Interviewer: This site on an NAD(P)H-binding protein from Actinomycetes mixes carboxylates, arginines, exposed backbone and small nonpolar patches. How can an antibody Fv cover the nonpolar parts without leaving charged groups stripped of water and unpaired?

The target is: MRVFLAGATGAIGRRLVPLLTANGHEVIGTTRSPDKGESLRRLGAEPVVMDGLDRGAVLQAVTGAEPDIVIQQQTALSGKLNMRRFDQSFAVTNELRIRGTQYLLEAAIAAGASRLLAQSYTGRPMVWF

The starting Fv is: VH: QVQLQQSGPDVVRPGVSVKISCKGSGYNFTLNRVHWVKQSHAKSLEWIGVIVPRIDLTKYNQKFKGKAAITVDKSSSTAYLELARLTSEDSAIYYCASRGRRSGFPYWGQGTSVTVSS VL: DIVLTQSPATLSVTPGDSVSLSCRASQTVFKSLHWYQQKSHESPRLLIKYVSTLESGIPSRFSGSGSGTDFTLSINSVETEDFGMYFCQQKLGWTITFGAGTKLELK

Predicted starting complex, target first:
Amino acid sequence: MRVFLAGATGAIGRRLVPLLTANGHEVIGTTRSPDKGESLRRLGAEPVVMDGLDRGAVLQAVTGAEPDIVIQQQTALSGKLNMRRFDQSFAVTNELRIRGTQYLLEAAIAAGASRLLAQSYTGRPMVWF
Amino acid sequence: QVQLQQSGPDVVRPGVSVKISCKGSGYNFTLNRVHWVKQSHAKSLEWIGVIVPRIDLTKYNQKFKGKAAITVDKSSSTAYLELARLTSEDSAIYYCASRGRRSGFPYWGQGTSVTVSS
Amino acid sequence: DIVLTQSPATLSVTPGDSVSLSCRASQTVFKSLHWYQQKSHESPRLLIKYVSTLESGIPSRFSGSGSGTDFTLSINSVETEDFGMYFCQQKLGWTITFGAGTKLELK
């Protein structure tokens, strides 16, 4: 299958890419950083640079990939957490989880994907379609 | 059955433009993309670009930017390819193709011959 | 752009022969490689999608193989209706490219 992995360079994404490729899936992985493209290719994914809060960019990236499955793993929480800045980092992560997932769902439907997988507030998987 | 019916052949002078139509039937037109492909006598197939009607998104091969414009009329299930400022290098057969989900191009129009003559 | 190099340019055979056509990509395309047949005065016809999956209605004498950058279309026991042009195509992202084609002709 072809998998579109939003947030492929994050903590979970980096571990998920090799598991997907080892099971024979084609992985299109997103990053916000152009510099991370080579590291995604070494993991076996084809990189796409995408801002998950830019609806147009999300539509173009997913529509171009034409995936079977879209997986949401985008987060703004990286590195060491700073409790003084936790509210700001959590707010951006919430925007990615809510609005970013809405953009991915819209794009997945337009691209003809069969599933979108995301994590709920409780940590349980959410499956659309 | 899926059909892509293209407009008939054109013979035009250099410097003018031409607009080719591609009418889709037998499937949900707005849920499927329309691609355009050029085939000249001496060359392989060249992808021109694509329109995604549902989100009104177009993408072009960089070679054809400024030469080609792809549009769609959803109410008539018809896509268009306009070629500007024609030269002899634009003489070719132009195909529309529509795609199922992620496969190659299972459906092709019959082709439209464009001949640019002085 | 991803370049697809097909070889040979022309392949002359007698009906009943088995043949292999090559398509090489300038970078990995995963399994996003497709094969078309085009006969004179006809539109291209999709034969094989995703390297090895036969399109509905395509005879089983056609098969595809390969991965990454090297791909092969095989025809087991060529029939007279098989003569024509064969193209490979890739779609890894937005841009689609085709090989220059291999002509399969009667010896």
């Amino acid at each position: 299958m072809r998998v579109f992995l939003a947030g492929a360079t994050g903590a979970i994404g980096r571990r998920l890419v090799p598991l997907l490729t080892a099971n024979g899936h084609e992985v299109i992985g997103t990053t916000r950083s152009p510099d991370k493209g080579e590291s995604l290719r070494r993991l076996g994914a084809e990189p796409v640079v995408m801002d998950g809060l830019d609806r147009g960019a999300v539509l173009q990236a997913v529509t171009g990939a034409e995936p079977d499955i879209v997986i949401q793993q985008q987060t703004a929480l990286s590195g060491k957490l700073n409790m003084r800045r936790f509210d700001q980092s959590f707010a951006v992560t919430n925007e990615l989880r809510i609005r970013g997932t809405q953009y991915l769902l819209e794009a997945a439907i337009a691209a003809g994907a069969s599933r979108l997988l995301a994590q709920s507030y409780t940590g349980r998987p959410m499956v659309w379609f | 059955q899926v059909q892509l019916q293209q407009s008939g052949p054109d013979v035009v002078r250099p410097g003018v433009s031409v607009k080719i139509s591609c009418k889709g039937s037998g499937y949900n037109f707005t849920l499927n993309r329309v691609h355009w492909v050029k085939q000249s006598h001496a060359k392989s197939l060249e992808w021109i670009g694509v329109i995604v009607p549902r989100i009104d998104l177009t993408k072009y091969n960089q070679k054809f930017k400024g030469k080609a414009a792809i549009t769609v009329d959803k109410s008539s299930s018809t896509a268009y390819l306009e070629l500007a400022r024609l030269t002899s290098e634009d003489s070719a057969i132009y195909y529309c193709a529509s795609r199922g989900r992620r496969s190659g191009f299972p459906y092709w129009g019959q082709g439209t011959s464009v001949t640019v003559s002085s | 752009d991803i370049v697809l190099t097909q070889s040979p340019a022309t392949l002359s055979v007698t009906p009943g022969d088995s043949v292999s056509l090559s398509c090489r990509a300038s970078q990995t395309v995963f399994k996003s490689l497709h094969w078309y047949q085009q006969k004179s005065h006809e539109s291209p016809r999709l034969l094989i999608k995703y390297v090895s999956t036969l399109e509905s209605g395509i005879p089983s004498r056609f098969s595809g193989s390969g991965s990454g950058t090297d791909f092969t279309l095989s025809i087991n026991s060529v029939e007279t209706e098989d003569f024509g042009m064969y193209f490979c195509q890739q779609k890894l992202g937005w841009t689609i490219t085709f090989g220059a084609g291999t002509k399969l002709e009667l010896k």

Designer: Each replacement shifts that balance. The structures here are models, so every effect on binding is a prediction, not a measurement. Numbering is sequential along each chain, and each trial is compared with the parent, the best design so far.

Interviewer: What happens with heavy-chain p.Arg54Glu/p.Leu57Ile/p.Arg102Ile?

Designer: It is predicted to be very harmful, and the parent stays. In the parent's CDR-H2, Arg54 rests against target Ala110 and Leu57 against target Gln60, while Arg102 in CDR-H3 forms a salt bridge with target Asp68. The variant cannot be placed reliably. Losing positive charge against an acidic surface is a plausible cause, but no replacement is isolated.

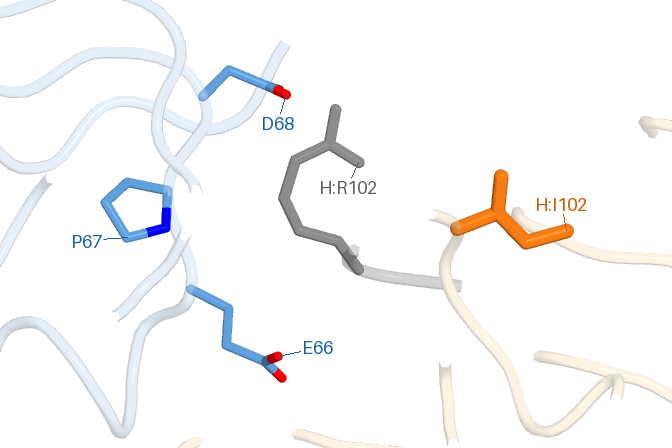
Heavy-chain p.Arg102Ile is overlaid on the parent's pose, with the old side chain gray, the new one orange, and target Glu66, Pro67 and Asp68 blue. In every panel, a dashed line is a polar contact in that particular model; the text goes by what most predictions agree on, which may be fewer bonds.

Interviewer: And light-chain p.Ser32Gly, in CDR-L1?

Designer: That is predicted to be harmless, though no improvement, so serine stays. Its hydrogen bond to target Arg2 disappears and glycine makes no lasting contact, suggesting that this bond contributes little.

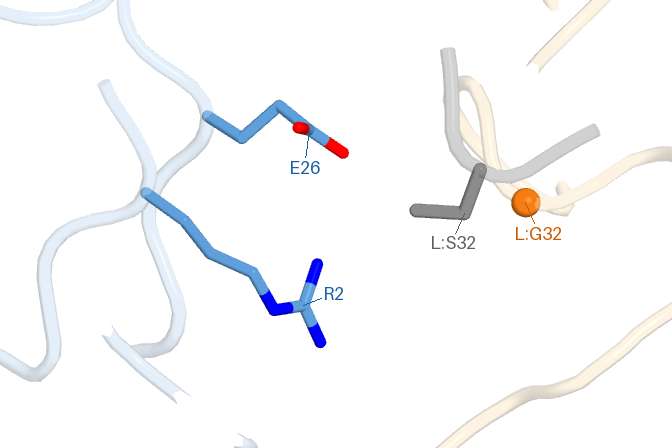
Light-chain p.Ser32Gly is shown with target Arg2 and Glu26.

Interviewer: What about heavy-chain p.Ile55Leu, in CDR-H2?

Designer: It is computed to be favorable and becomes the parent. Isoleucine lies against target Thr63, whereas leucine reaches Leu59 and Ala110 on the target's helices. Branching farther from the backbone may suit that nonpolar patch in this setting. The gain comes despite heavy-chain Val52 leaving target Thr63 and heavy-chain Arg99 losing its salt bridge to target Glu66.

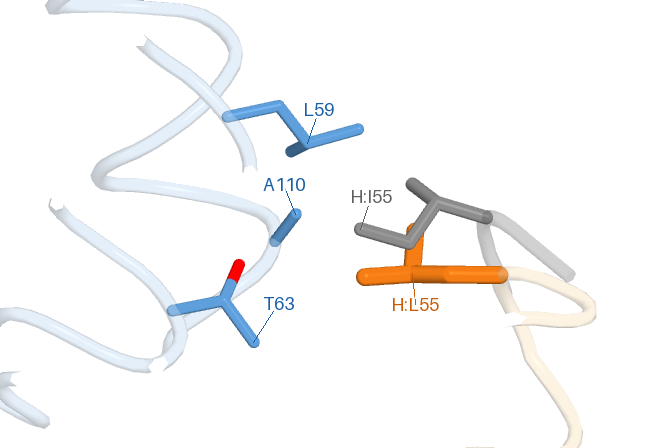
Heavy-chain p.Ile55Leu appears with target Leu59, Thr63 and Ala110.

Interviewer: How does heavy-chain p.Arg102Gly fare with light-chain p.Ser32Pro/p.Leu92Arg?

Designer: The combination is computed to be strongly unfavorable. Glycine gives up the salt bridge to target Asp68 and a hydrogen bond to the Glu66 backbone, and proline loses the bond to target Arg2. In CDR-L3, a leucine lying against target Glu46 becomes an arginine close to target Arg41. Lost pairing and charge repulsion could both contribute.

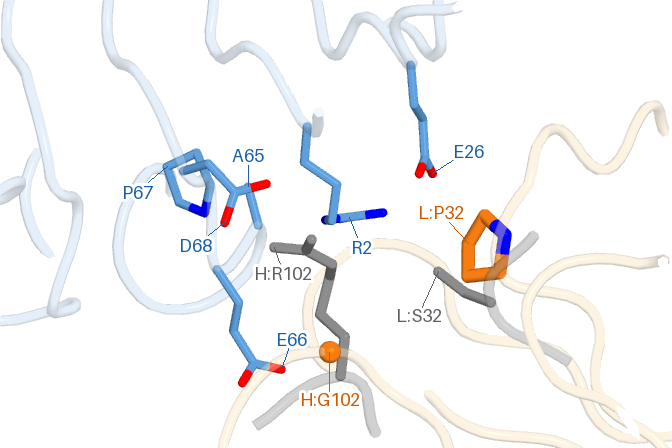
Heavy-chain p.Arg102Gly and light-chain p.Ser32Pro are shown with target Arg2, Glu26, Glu66 and Asp68.

Interviewer: And heavy-chain p.Arg102Trp alone?

Designer: It is predicted to be very harmful. The parent's arginine, although close to target Arg2, pairs with Asp68 and bonds to the Glu66 backbone. With tryptophan, no dependable complex emerges. This spot probably needs a flexible, positive side chain, which a bulky neutral ring cannot imitate.

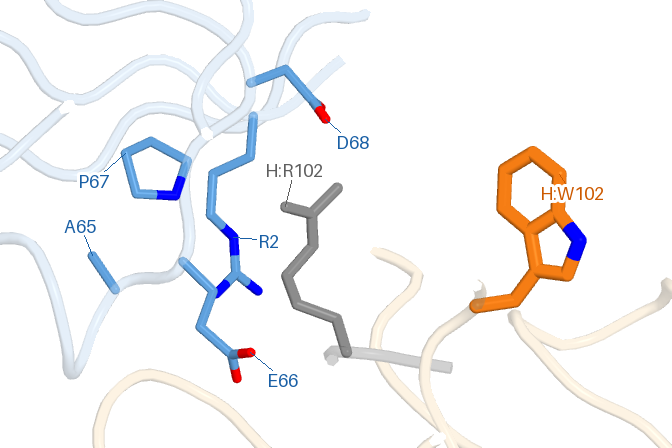
Heavy-chain p.Arg102Trp is overlaid on the parent's pose beside target Arg2, Glu66 and Asp68.

Interviewer: What comes of heavy-chain p.Arg33Lys/p.Leu57Phe/p.Arg102Leu?

Designer: This trial is computed to be strongly unfavorable. In the parent, Arg33 of CDR-H1 pairs with target Glu66, and Leu57 of CDR-H2 touches target Gln60 and Thr63. The variant's position is too uncertain to read contacts from. Removing the heavy-chain Arg102 charge may be enough, but the other replacements could share the cost.

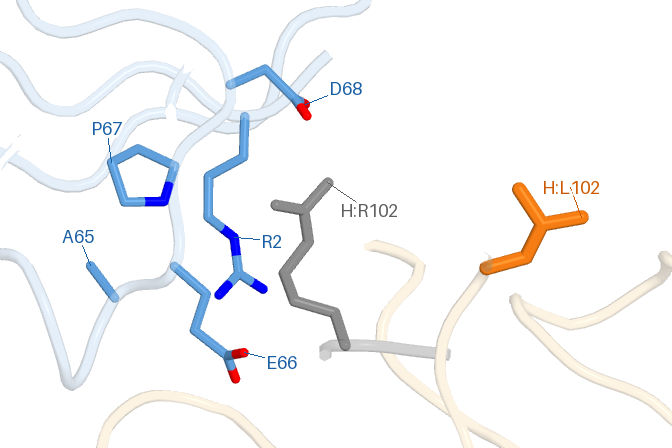
Heavy-chain p.Arg102Leu is superimposed on the parent's pose near target Arg2, Glu66 and Asp68.

Interviewer: What about heavy-chain p.Gly104Ala with light-chain p.Phe30Met/p.Gly93Leu?

Designer: Together they are predicted to be helpful, and all carry forward. In CDR-L3, glycine only grazes target Gly64, but leucine reaches target Ile28, Val48 and Ala65. Light-chain Met30 keeps phenylalanine's contacts with target Glu26 and Glu46, exchanging Val27 for Ala45. Heavy-chain position 104 has no stable target contact either way. Burying the hydrophobic patch under leucine is an attractive explanation, though its share is not isolated.

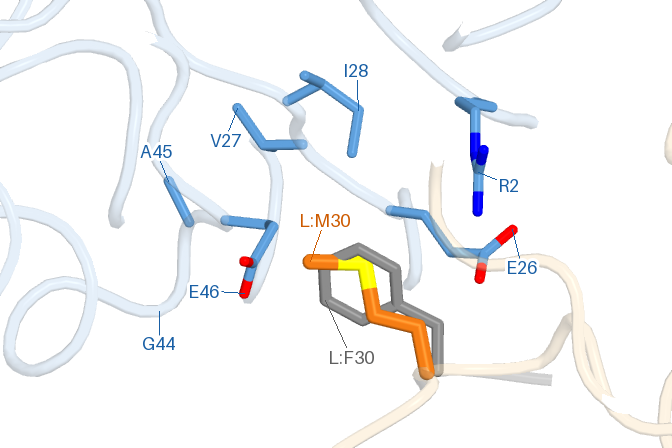
Light-chain p.Phe30Met is shown with target Glu26, Val27, Ala45 and Glu46.

Interviewer: And heavy-chain p.Leu57Ile with light-chain p.Lys31Arg/p.Lys91Gln?

Designer: This set is computed to be favorable, giving a new parent. Heavy-chain Ile57 settles against target Leu59 and Thr63, where leucine only brushes Gln60. Light-chain Arg31 preserves a backbone hydrogen bond to target Glu26. Light-chain Gln91 surrenders lysine's bonds to target Gly64 and Glu66, but heavy-chain Arg99 regains its Glu66 salt bridge, and heavy-chain Arg54 bonds to the target's Ala110 backbone. Better helix packing and rearranged charge pairing may both matter.

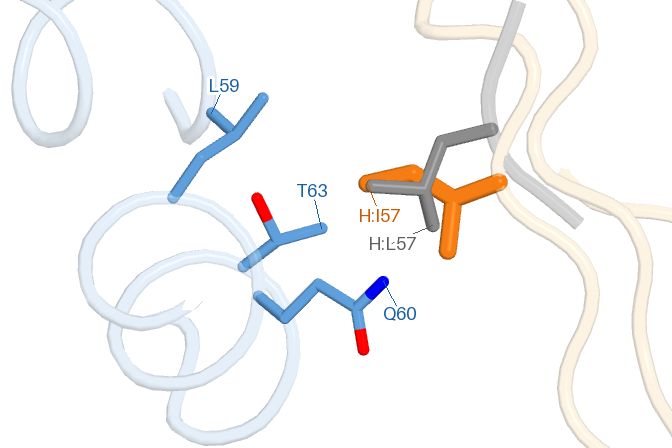
Heavy-chain p.Leu57Ile appears beside target Leu59, Gln60 and Thr63.

Interviewer: How about heavy-chain p.Arg54Met/p.Arg102His with light-chain p.Leu93Asn?

Designer: They are predicted to be very harmful. Methionine still touches target Ala110 but loses the hydrogen bond. Histidine stays against target Arg2 and Glu66, without the salt bridge that this parent's arginine makes to target Glu26. Polar asparagine leaves the target's Ile28, Val48 and Ala65 patch. Electrostatic and hydrophobic losses probably add together.

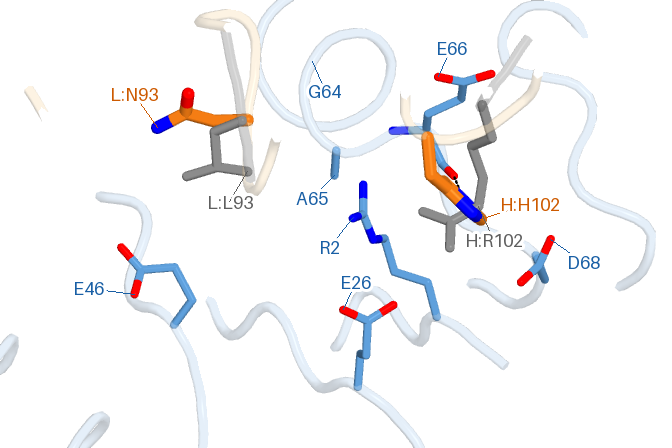
Heavy-chain p.Arg102His and light-chain p.Leu93Asn are shown with target Arg2, Glu26, Gly64 and Glu66.

Interviewer: What do heavy-chain p.Asn32Tyr/p.Gly100Leu and light-chain p.Val51Ile do?

Designer: They are computed to be neutral, so the parent stays. These positions lie in CDR-H1, CDR-H3 and CDR-L2, and only the glycine even skims the target, at Glu66. None of the larger side chains finds a lasting contact, which may explain the indifference.

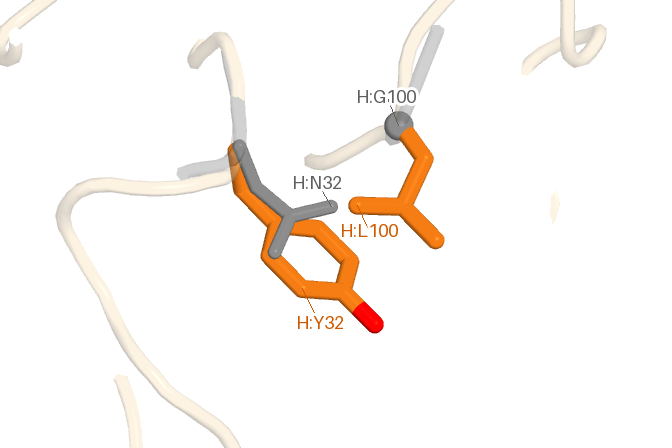
Heavy-chain p.Asn32Tyr/p.Gly100Leu is shown with no target residue near enough to draw.

Interviewer: And heavy-chain p.Leu55Ile with light-chain p.Met30Phe/p.Arg31Lys?

Designer: These reversions are predicted to be harmless, and the parent is unchanged. Isoleucine now covers target Leu59 as well as leucine's Thr63 and Ala110. Phenylalanine keeps the contacts with target Glu26 and Glu46, and lysine keeps the backbone bond to Glu26. Leucine's earlier advantage may therefore depend on its neighbors, although opposing effects could also cancel here.

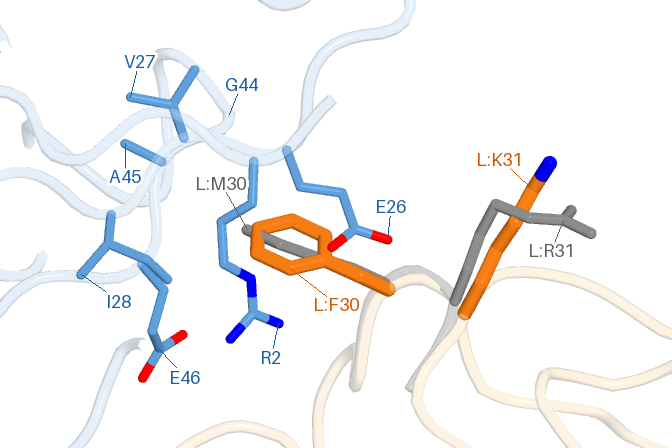
Light-chain p.Met30Phe/p.Arg31Lys appears with target Glu26, Val27 and Glu46.

Interviewer: What happens with heavy-chain p.Ile57Leu and light-chain p.Arg31Lys/p.Leu92Lys?

Designer: The trial is computed to be unfavorable. Light-chain Lys92 gains a salt bridge to target Glu46, and light-chain Lys31 a bond to the target's Gly24 backbone. However, heavy-chain Leu57 loses the close fit against target Leu59 and Thr63, while heavy-chain Arg54 and Arg99 lose their polar links. The new bonds apparently fail to repay those losses.

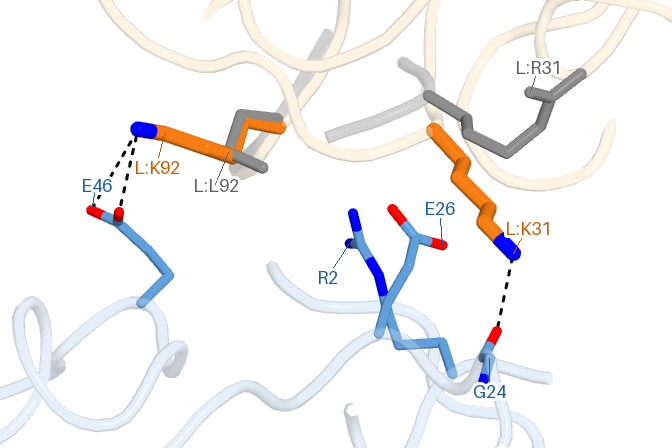
Light-chain p.Arg31Lys/p.Leu92Lys is shown with target Arg2, Gly24, Glu26 and Glu46.

Interviewer: And light-chain p.Met30Thr alone?

Designer: That replacement is predicted to be harmful. Methionine lies across Glu26 and Glu46 on the target's strands, and threonine trades this for a hydrogen bond to target Arg2. Since phenylalanine covers the same glutamates, a large nonpolar side chain seems preferred. Even charged residues offer carbon surfaces for packing.

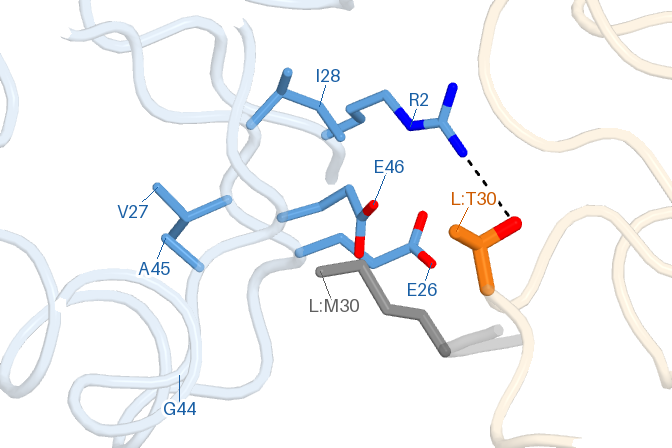
Light-chain p.Met30Thr appears beside target Arg2, Glu26 and Glu46.

Interviewer: What about heavy-chain p.Arg101Lys with light-chain p.Arg31Tyr/p.Trp94Gln?

Designer: The result is computed to be strongly unfavorable. Heavy-chain Arg101 pairs with target Asp68 and bonds to the backbone of Glu66, Pro67, Ala111 and Gly112. Light-chain Trp94 covers target Gln60, Thr63 and Gly64, and light-chain Arg31 bonds through its backbone to target Glu26. The variant has no trustworthy placement, so I can only infer that lysine misses arginine's spread of hydrogen-bond donors, or glutamine the ring's broad surface.

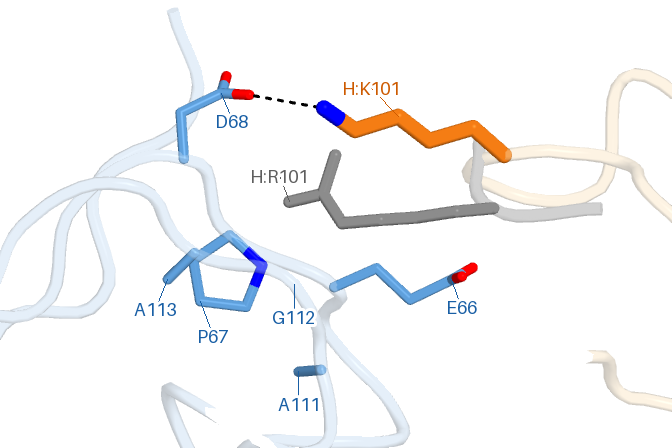
Heavy-chain p.Arg101Lys is overlaid on the parent's pose with target Glu66, Pro67, Asp68, Ala111 and Gly112.

Interviewer: How does light-chain p.Arg31Pro fare?

Designer: It is predicted to be very harmful. Proline touches target Glu26 but loses the backbone hydrogen bond that arginine and lysine both make. Its lack of an amide hydrogen is a likely reason, and its ring may also distort the loop. Farther away, heavy-chain Arg54, Ile57 and Arg99 lose contacts too.

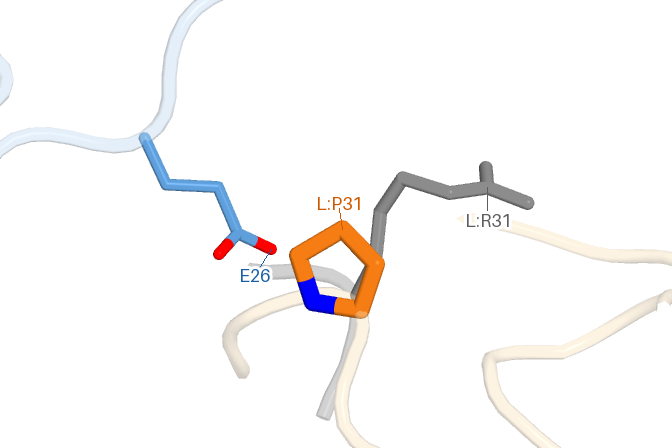
Light-chain p.Arg31Pro is shown beside target Glu26.

Interviewer: And heavy-chain p.Arg33His/p.Ile57Thr with light-chain p.Leu92Phe?

Designer: This combination is computed to be strongly unfavorable. Histidine loses the salt bridge to target Glu66 and the bond to the Thr63 backbone, while threonine lets go of target Leu59 and Thr63. Phenylalanine reaches target Ile28 but loses the backbone bond to Arg2, and light-chain Leu93 comes off Ile28. The ring may merely take over its neighbor's contact while the heavy chain loosens.

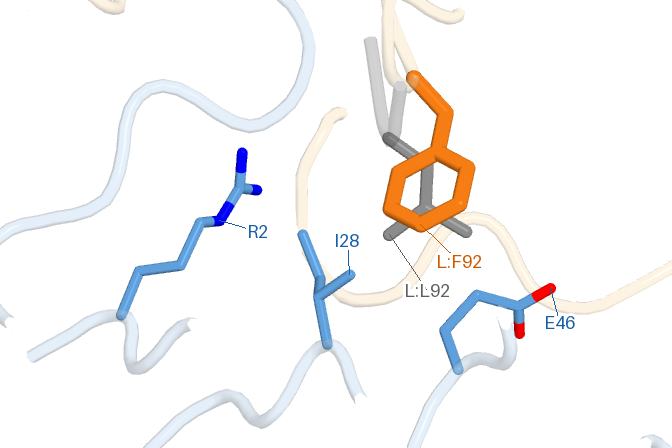
Light-chain p.Leu92Phe appears with target Arg2, Ile28 and Glu46.

Interviewer: What comes of heavy-chain p.Arg33Lys/p.Arg101Gly with light-chain p.Gln91Ile?

Designer: They are predicted to be very harmful. Lysine preserves arginine's contacts with target Thr63 and Glu66, and light-chain position 91 has only glancing contact before and after. Glycine, however, loses the salt bridge to target Asp68 and the whole backbone network, and heavy-chain Ile57 leaves its patch. That points to heavy-chain Arg101 without isolating it.

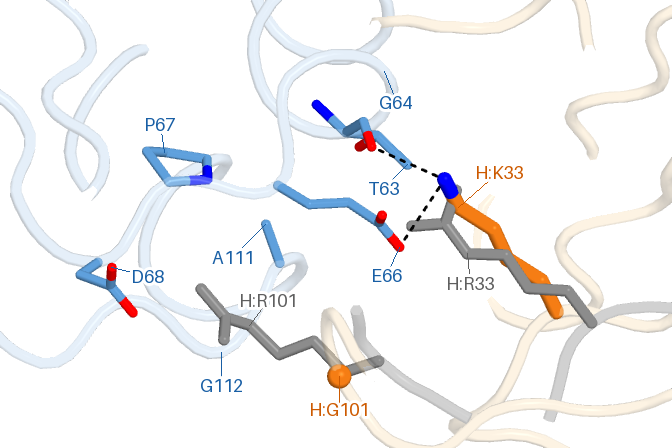
Heavy-chain p.Arg33Lys/p.Arg101Gly is shown with target Thr63, Glu66, Asp68 and Gly112.

Interviewer: Which design is best overall?

Designer: The one carrying heavy-chain p.Ile55Leu/p.Leu57Ile/p.Gly104Ala and light-chain p.Phe30Met/p.Lys31Arg/p.Lys91Gln/p.Gly93Leu. It is computed to be far more favorable than the start, with a confidently modeled interface.

Its sequence is: VH: QVQLQQSGPDVVRPGVSVKISCKGSGYNFTLNRVHWVKQSHAKSLEWIGVIVPRLDITKYNQKFKGKAAITVDKSSSTAYLELARLTSEDSAIYYCASRGRRSAFPYWGQGTSVTVSS VL: DIVLTQSPATLSVTPGDSVSLSCRASQTVMRSLHWYQQKSHESPRLLIKYVSTLESGIPSRFSGSGSGTDFTLSINSVETEDFGMYFCQQQLLWTITFGAGTKLELK

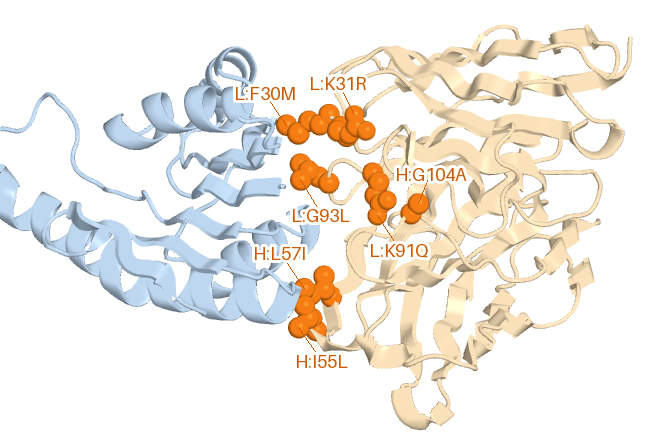
The whole final complex shows the target in pale blue, the binder in pale orange, and side chains differing from the start as orange spheres.

Interviewer: So what does this target want from a binder?

Designer: The predictions favor heavy-chain arginines at 33, 101 and 102, facing target Glu66, Asp68, Glu26 and nearby backbone. The evidence is most direct for 102, since the others change only in combinations.

Around those charges, they favor fitted nonpolar side chains. Against the target's helices, these are heavy-chain Ile57, leucine or isoleucine at heavy-chain 55, and light-chain Trp94. On the strands, they are light-chain Leu93 over target Ile28 and Val48, and methionine or phenylalanine at light-chain 30. Light-chain 31 should keep its backbone bond to target Glu26, as arginine and lysine do.

The predictions argue against proline there, against neutralizing the central arginines, and against giving up good packing for an extra hydrogen bond or salt bridge.